Mutating a nanobody against the iron-binding protein IscA

The surface that this nanobody covered on IscA, an Fe-S cluster assembly protein from Lentzea, consisted mostly of beta strands, with some helix and a charged loop. Hydrophobic side chains lay there among aspartates and arginines. All structures and binding outcomes described here were computed, not measured.

Target sequence: MLEMTPVAADVIRRLVEGESPSAGLRLDFADGDLRVTRADGPEEGDEVVTGRFGERVFVAPGSADYLDDKVLDARTDRDGTPVFGVSRR

Starting nanobody: QLQLQESGPGLVKPSETLSLTCTVSGGSIKKDLLPWGWIRQPPGKGLEWIGHINFLGSTDYEPSLENRVTISVDTSKNQFSLKLSSVTAADTAVYYCARFGGFGDVGHRGQGTLVTVSS

Modelled complex:
């Protein structure tokens, strides 16, 4: 199952601040490419991963096998801005 | 499927500004939280990172280029651009636009376009 770091969870909370309570981060891995998008809620067939403080991550159909051994993280770019990524557990 | 396509002049005179546009299809710059940017490959050399723009609108540039580089986004056209001012022959390269995979990884890039700086 996809895990997430505390840093990634914090970035998600700030990203969806003031949005619908169902809002979260959507992960879609297709054709060797990972897409990371803001979403208002899960789409049909999405798996929902919930963080410790209610953060929501939606895993697109067909992406669960790729993400099952991954950790969602966020790191600071050179200018202090967060960047999402995944790494193997 | 995400696709990126570079466009712009292939020949630029010294001291002028190199200007390229990347058109994105199969994805959305507005919705994607991974960074968009540019890399280049000078003749006979490896890939050089130029810079990128993140989902908050902040830019990060290669330090040796930062005084000459501007990357910008037009979300209404699903496009982003590169402007590199005061070019010299050293700026001759194949230029690629990219959506980076995070943590400095080049996730997805276009086919590239050769830009030659010549009198």
């Amino acid at each position: 199952m996809l895990e997430m770091t505390p840093v990634a969870a914090d970035v998600i909370r700030r990203l969806v601040e003031g949005e619908s309570p169902s809002a979260g981060l959507r992960l879609d891995f297709a054709d060797g490419d990972l897409r990371v998008t803001r979403a208002d809620g899960p789409e049909e067939g999405d798996e929902v991963v919930t963080g410790r403080f209610g953060e929501r991550v939606f895993v697109a159909p067909g992406s669960a096998d790729y993400l099952d051994d991954k950790v969602l993280d966020a790191r600071t770019d050179r200018d202090g801005t967060p960047v999402f990524g995944v790494s193997r557990r | 499927q995400l696709q990126l396509q570079e466009s712009g002049p292939g020949l630029v005179k010294p001291s002028e500004t190199l200007s390229l546009t990347c058109t994105v299809s199969g994805g959305s710059i507005k919705k994607d939280l991974l960074p968009w940017g540019w890399i280049r490959q000078p003749p006979g050399k490896g890939l050089e990172w130029i810079g990128h723009i993140n989902f908050l609108g902040s830019t990060d540039y290669e330090p040796s280029l930062e005084n000459r580089v501007t990357i910008s986004v037009d979300t209404s056209k699903n496009q982003f651009s590169l402007k590199l001012s005061s070019v010299t022959a050293a700026d001759t390269a194949v230029y690629y636009c990219a959506r980076f995979g995070g943590f400095g990884d080049v996730g997805h890039r276009g086919q590239g376009t050769l830009v030659t700086v010549s009198s």

Numbering is sequential along each chain and follows no antibody scheme. The nanobody's binding loops, CDR1, CDR2 and CDR3, all reached the target. Each mutant was made from the best design so far, the incumbent, and compared with it.

The first mutant was N54→Y, in CDR2, where the asparagine rested against target T81. It was a poorer predicted binder and was dropped. The complex could not be modelled reliably, but a tyrosine ring may have been too bulky for the site.

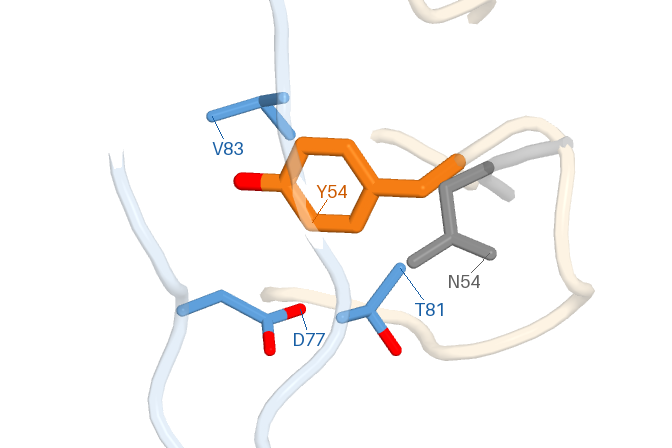
N54→Y near target D77, T81 and V83, with the old side chain gray, the new one orange and target residues blue. Dashes in these pictures mark polar contacts in a single prediction; the text counts only contacts that most of the models share.

R99→Q changed a CDR3 arginine that formed a salt bridge with target D33 and a hydrogen bond to the backbone of target L34. The modelled interaction got much weaker, and the arginine stayed. No dependable structure emerged. Glutamine is shorter and uncharged, so it probably could not reproduce those contacts.

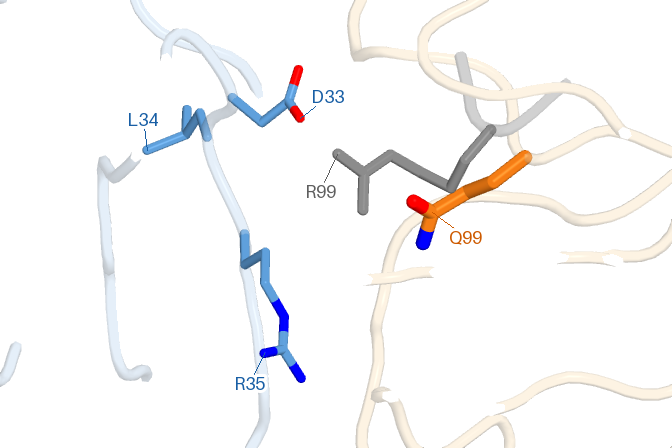
R99→Q near target D33, L34 and R35.

The next mutant combined T59→A and D60→Q in CDR2 with F103→R in CDR3. T59 grazed target D79, D60 lay against the similarly charged target D77, and F103 covered target D73, R75, F84 and G85. This was a far poorer predicted binder and was discarded. Its placement was uncertain. Replacing a ring with a positive charge near target R75 could have hurt, although the mutations' effects could not be separated.

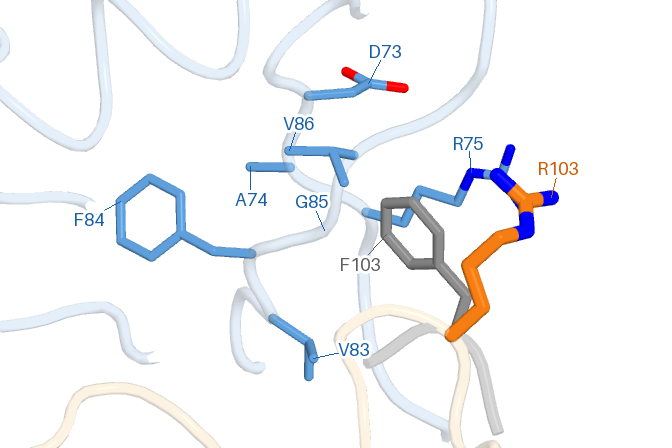
F103→R laid onto the earlier design's pose, near target D73, R75, F84 and G85.

L33→H, D60→H and R99→E altered every binding loop. In CDR1, L33 nestled against target L25, V36, T37 and F84, and its backbone hydrogen-bonded to that of target V36. D60 faced target D77, and R99 paired with target D33. The modelled interaction became much weaker, with no clear binding geometry, and the incumbent stood. A polar histidine in a hydrophobic patch and a glutamate facing an aspartate were both plausible causes.

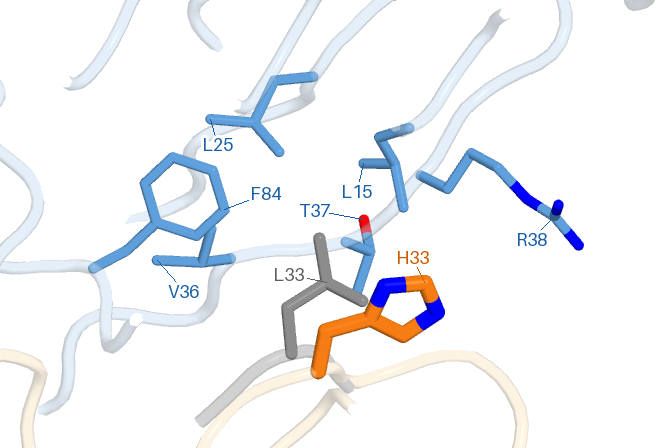
L33→H laid onto the earlier design's pose, near target L25, V36, T37 and F84.

D32→T changed a CDR1 residue that only brushed target V36 and T37. Predicted binding was essentially unchanged, so the aspartate was retained. Threonine made the same glancing contacts, suggesting that the charge here mattered little.

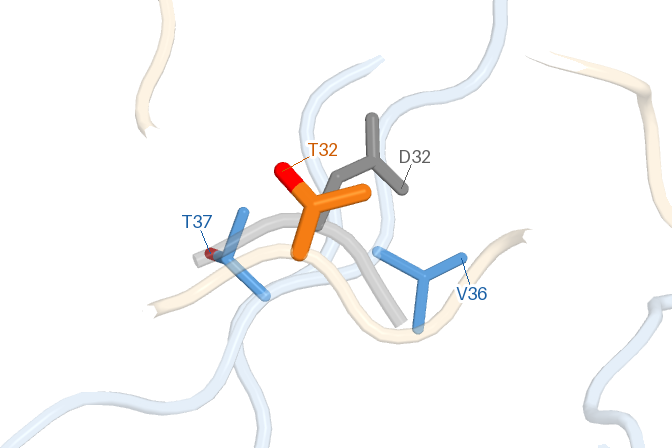
D32→T near target V36 and T37.

K31→E reversed the charge of the neighbouring residue, which skimmed target V36, T37 and R38. The modelled interaction stayed about as strong, and the mutation was not adopted. Glutamate touched the same residues just as lightly, while binder L2 gained contact with target D33. Position 31 was probably too peripheral for either charge to count.

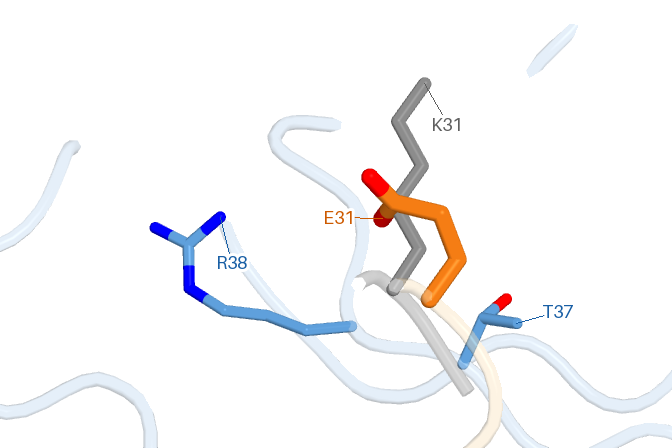
K31→E near target T37 and R38.

F103→D replaced the ring lying across target D73, R75, F84 and G85. The result was a poorer predicted binder, and phenylalanine remained. The new contacts could not be established, but a small, charged aspartate seemed unlikely to replace a broad nonpolar face.

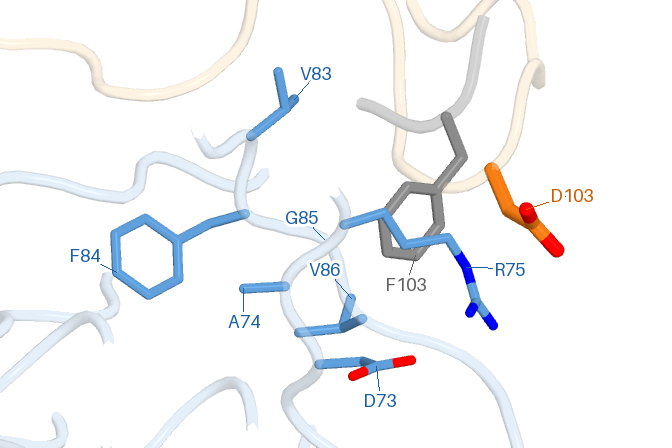
F103→D near target D73, R75, F84 and G85.

N54→D exchanged the amide beside target T81 for an acid of similar size. The modelled interaction weakened, and the mutant was set aside without a trustworthy structure. Repulsion from nearby target D77 was a possible cause. Together with the tyrosine result, this suggested a preference for a small, neutral side chain.

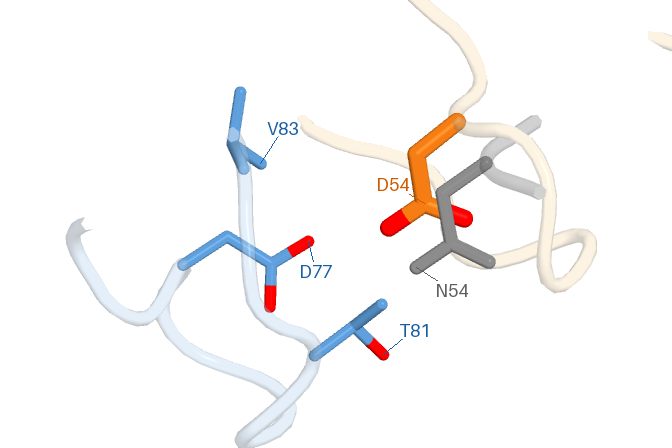
N54→D near target D77, T81 and V83.

F103→K put a flexible, positively charged chain where the ring had met target R75 and its neighbours. It gave a much poorer predicted binder and was not kept. Where the lysine would sit was unclear. Lost packing, perhaps compounded by repulsion from target R75, could explain why it cost more than aspartate.

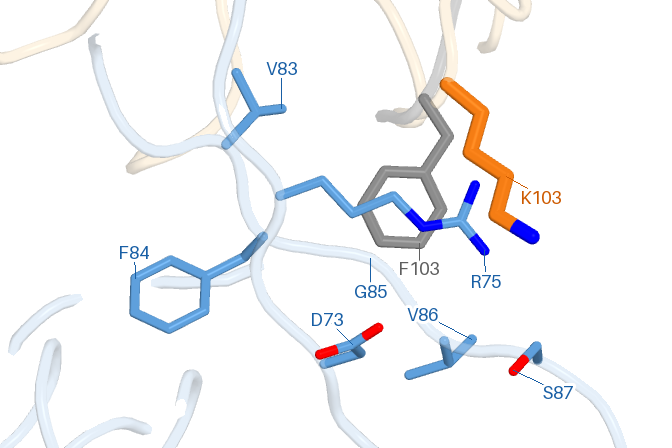
F103→K laid onto the earlier design's pose, near target D73, R75, F84 and G85.

G26→Y, D60→K and R99→N came together. The backbone of G26, in CDR1, hydrogen-bonded to target R35, while D60 adjoined target D77 and R99 held target D33 and L34. The modelled interaction was far weaker, and none of the mutations survived. The nanobody could not be placed with confidence. Losing R99 may have been enough, given the glutamine result, so this mutant revealed little about the other positions.

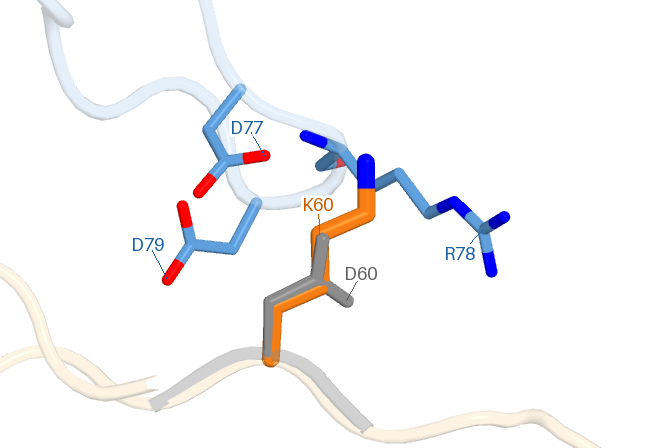
D60→K laid onto the earlier design's pose, near target D77, R78 and D79.

F103→H offered a different ring to target D73, R75, F84 and G85. This mutant was a far poorer predicted binder, leaving the incumbent in place. It yielded no reliable contacts to inspect. Histidine is smaller and more polar than phenylalanine, so the substitutions here collectively pointed to a need for hydrophobic surface, beyond ring shape alone.

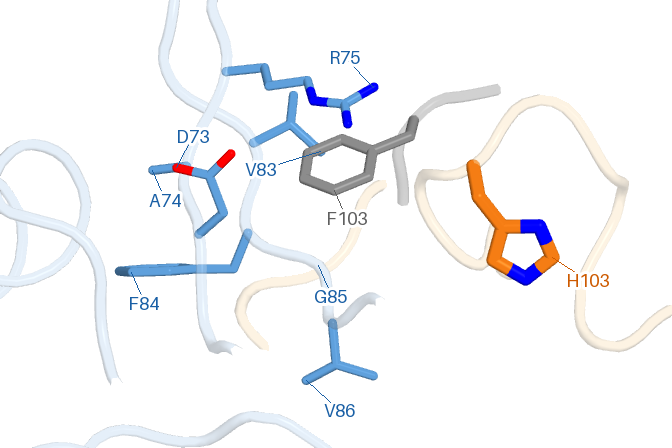
F103→H laid onto the earlier design's pose, near target D73, R75, F84 and G85.

Another mutant joined D32→Y and P35→G in CDR1 with L56→I in CDR2. D32 lightly touched target V36 and T37, P35 sat on target V83, and L56 leaned on target T81 and P82. The modelled interaction weakened greatly, and the starting design remained the incumbent. The binding arrangement was unresolved. Exchanging rigid proline for glycine might have loosened the loop and removed packing, but that mutation was never tested alone.

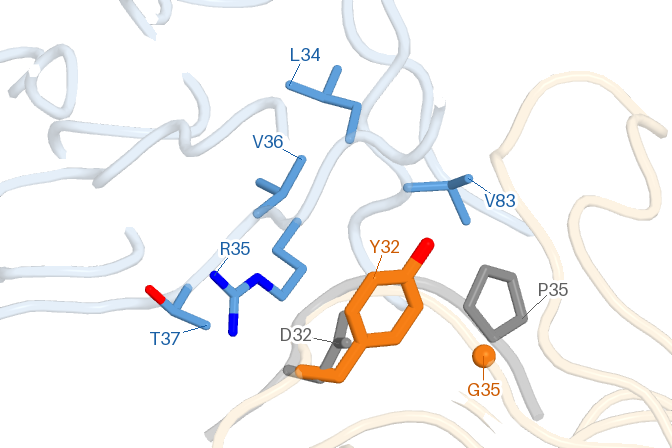
D32→Y and P35→G near target V36, T37 and V83.

D60→N neutralized the CDR2 aspartate that lay against target D77. The mutant was a better predicted binder and became the incumbent. N60 kept the packing and hydrogen-bonded to target D77. Binder S58 also gained a hydrogen bond to target D79, and binder Y61 a backbone hydrogen bond to target R78. The likely benefit was that an amide preserved the shape while replacing charge repulsion with a hydrogen-bond donor.

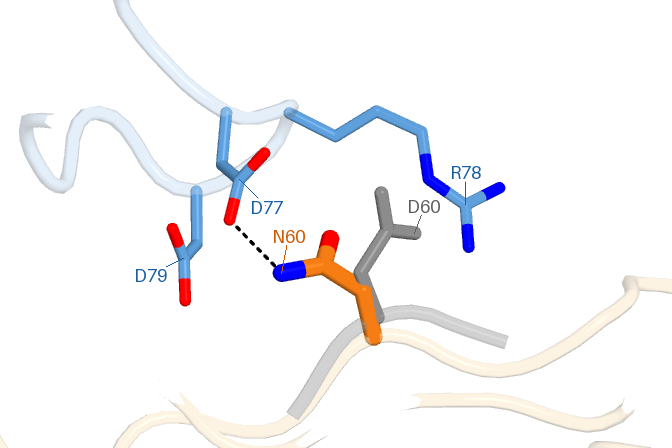
D60→N near target D77, R78 and D79.

L56→N changed a leucine that, in this incumbent, rested on target T81. The modelled interaction got stronger, and the mutation was carried forward with N60. N56 hydrogen-bonded to target T81 and binder N54 to target D77, although binder F55 lost contact with target P82. A polar side chain apparently suited the threonine, which offers hydrogen bonding as well as packing.

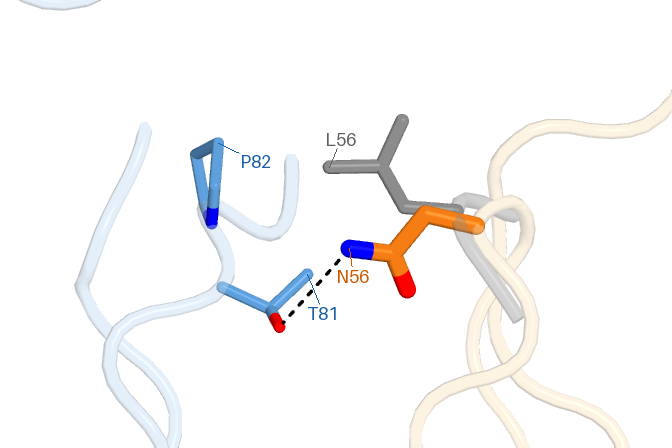
L56→N near target T81 and P82.

G101→D added a side chain at a CDR3 position with no persistent target contact. It made a poorer predicted binder, so the incumbent kept its glycine. The aspartate found no stable partner either. Meanwhile, binder K31 lost a backbone hydrogen bond with target R38, and binder L33 lost contact with target L15 and L25. These losses in CDR1 suggested an indirect effect on how the nanobody sat.

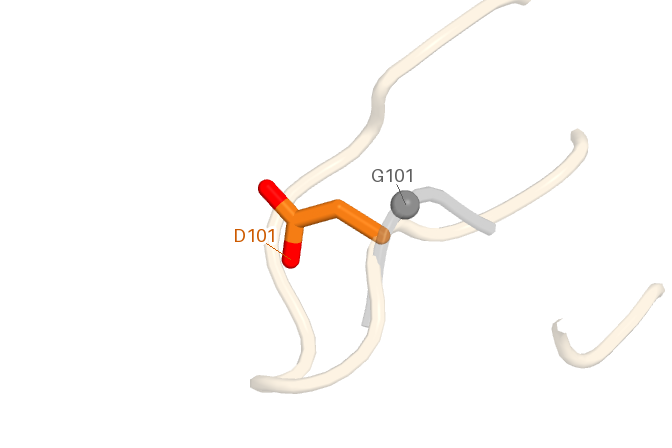
G101→D, with no target residue close enough to be drawn.

The following mutant carried N60→D, G101→D and G104→R. N60 had been hydrogen-bonding to target D77 and D79, while neither CDR3 glycine consistently touched the target. The modelled interaction grew stronger, and this became the incumbent.

D60 again faced the like charge of target D77, and R104 made no lasting contact, but D101 now paired its backbone with that of target V86. Binder L34 gained packing against target L34 and F84, and binder N54 traded contact with target T81 for a hydrogen bond to the backbone of target P82. Binder K31 lost its bond to target R38, and binder L33 its contact with target L15. CDR3 may have settled differently against the target strand. No single mutation could be credited: earlier mutants had favoured N60 and G101, and G104→R was never tested alone.

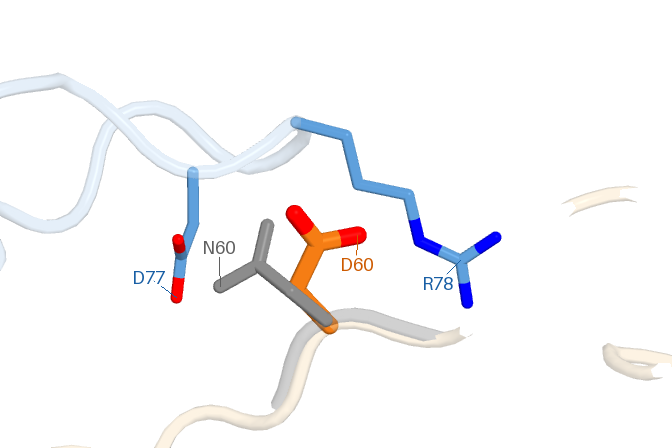
N60→D near target D77 and R78, with the old binder laid onto the new pose.

H52→F replaced a CDR2 histidine that hydrogen-bonded to target D77. This was a poorer predicted binder, and histidine was retained. F52 touched target V83, but binder P35 lost its contact there, binder N56 its packing on target T81, and binder S58 its hydrogen bond to target D79. The new nonpolar contact probably could not repay the loss of the histidine's hydrogen bond and the disturbance around it.

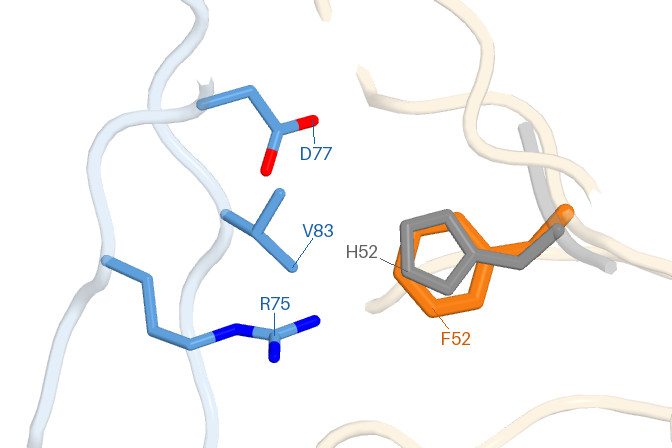
H52→F near target R75, D77 and V83.

The best design overall carried L56→N, G101→D and G104→R, with position 60 back at its original aspartate. It was a far better predicted binder than the start, and its interface was modelled with confidence.

Final nanobody: QLQLQESGPGLVKPSETLSLTCTVSGGSIKKDLLPWGWIRQPPGKGLEWIGHINFNGSTDYEPSLENRVTISVDTSKNQFSLKLSSVTAADTAVYYCARFDGFRDVGHRGQGTLVTVSS

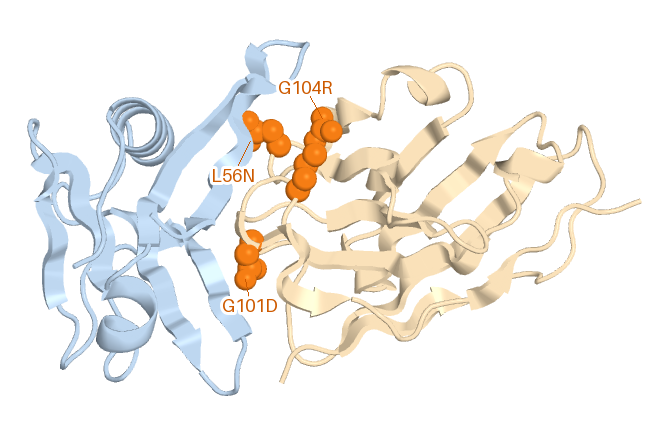
The final complex, with the target pale blue, the binder pale orange and side chains that differ from the start as orange spheres.

For this target, the predictions favoured hydrophobic side chains over the strands: binder L33 and L34 against target V36 and F84, binder P35 on target V83, and binder F103 across target D73 to R75 and V83 to G85. The evidence was firmest for F103, where every charged or polar replacement weakened predicted binding. Arginine was also preferred at binder position 99. It kept its bond to the backbone of target L34 in the final model, although its salt bridge was absent and binder H108 engaged target D33. The backbone of binder D101 and G102 paired with target V86, but D101 was favoured only alongside D60 and R104.

Around target D77 to T81, the predictions favoured hydrogen-bonding side chains in CDR2: histidine at 52 and asparagine at 54 and 56. Asparagine also helped at 60 as a single mutation, though the best design did without it. The choices to avoid were tyrosine or aspartate at binder position 54 and phenylalanine at 52, while positions 31 and 32 appeared tolerant of the single mutations tried.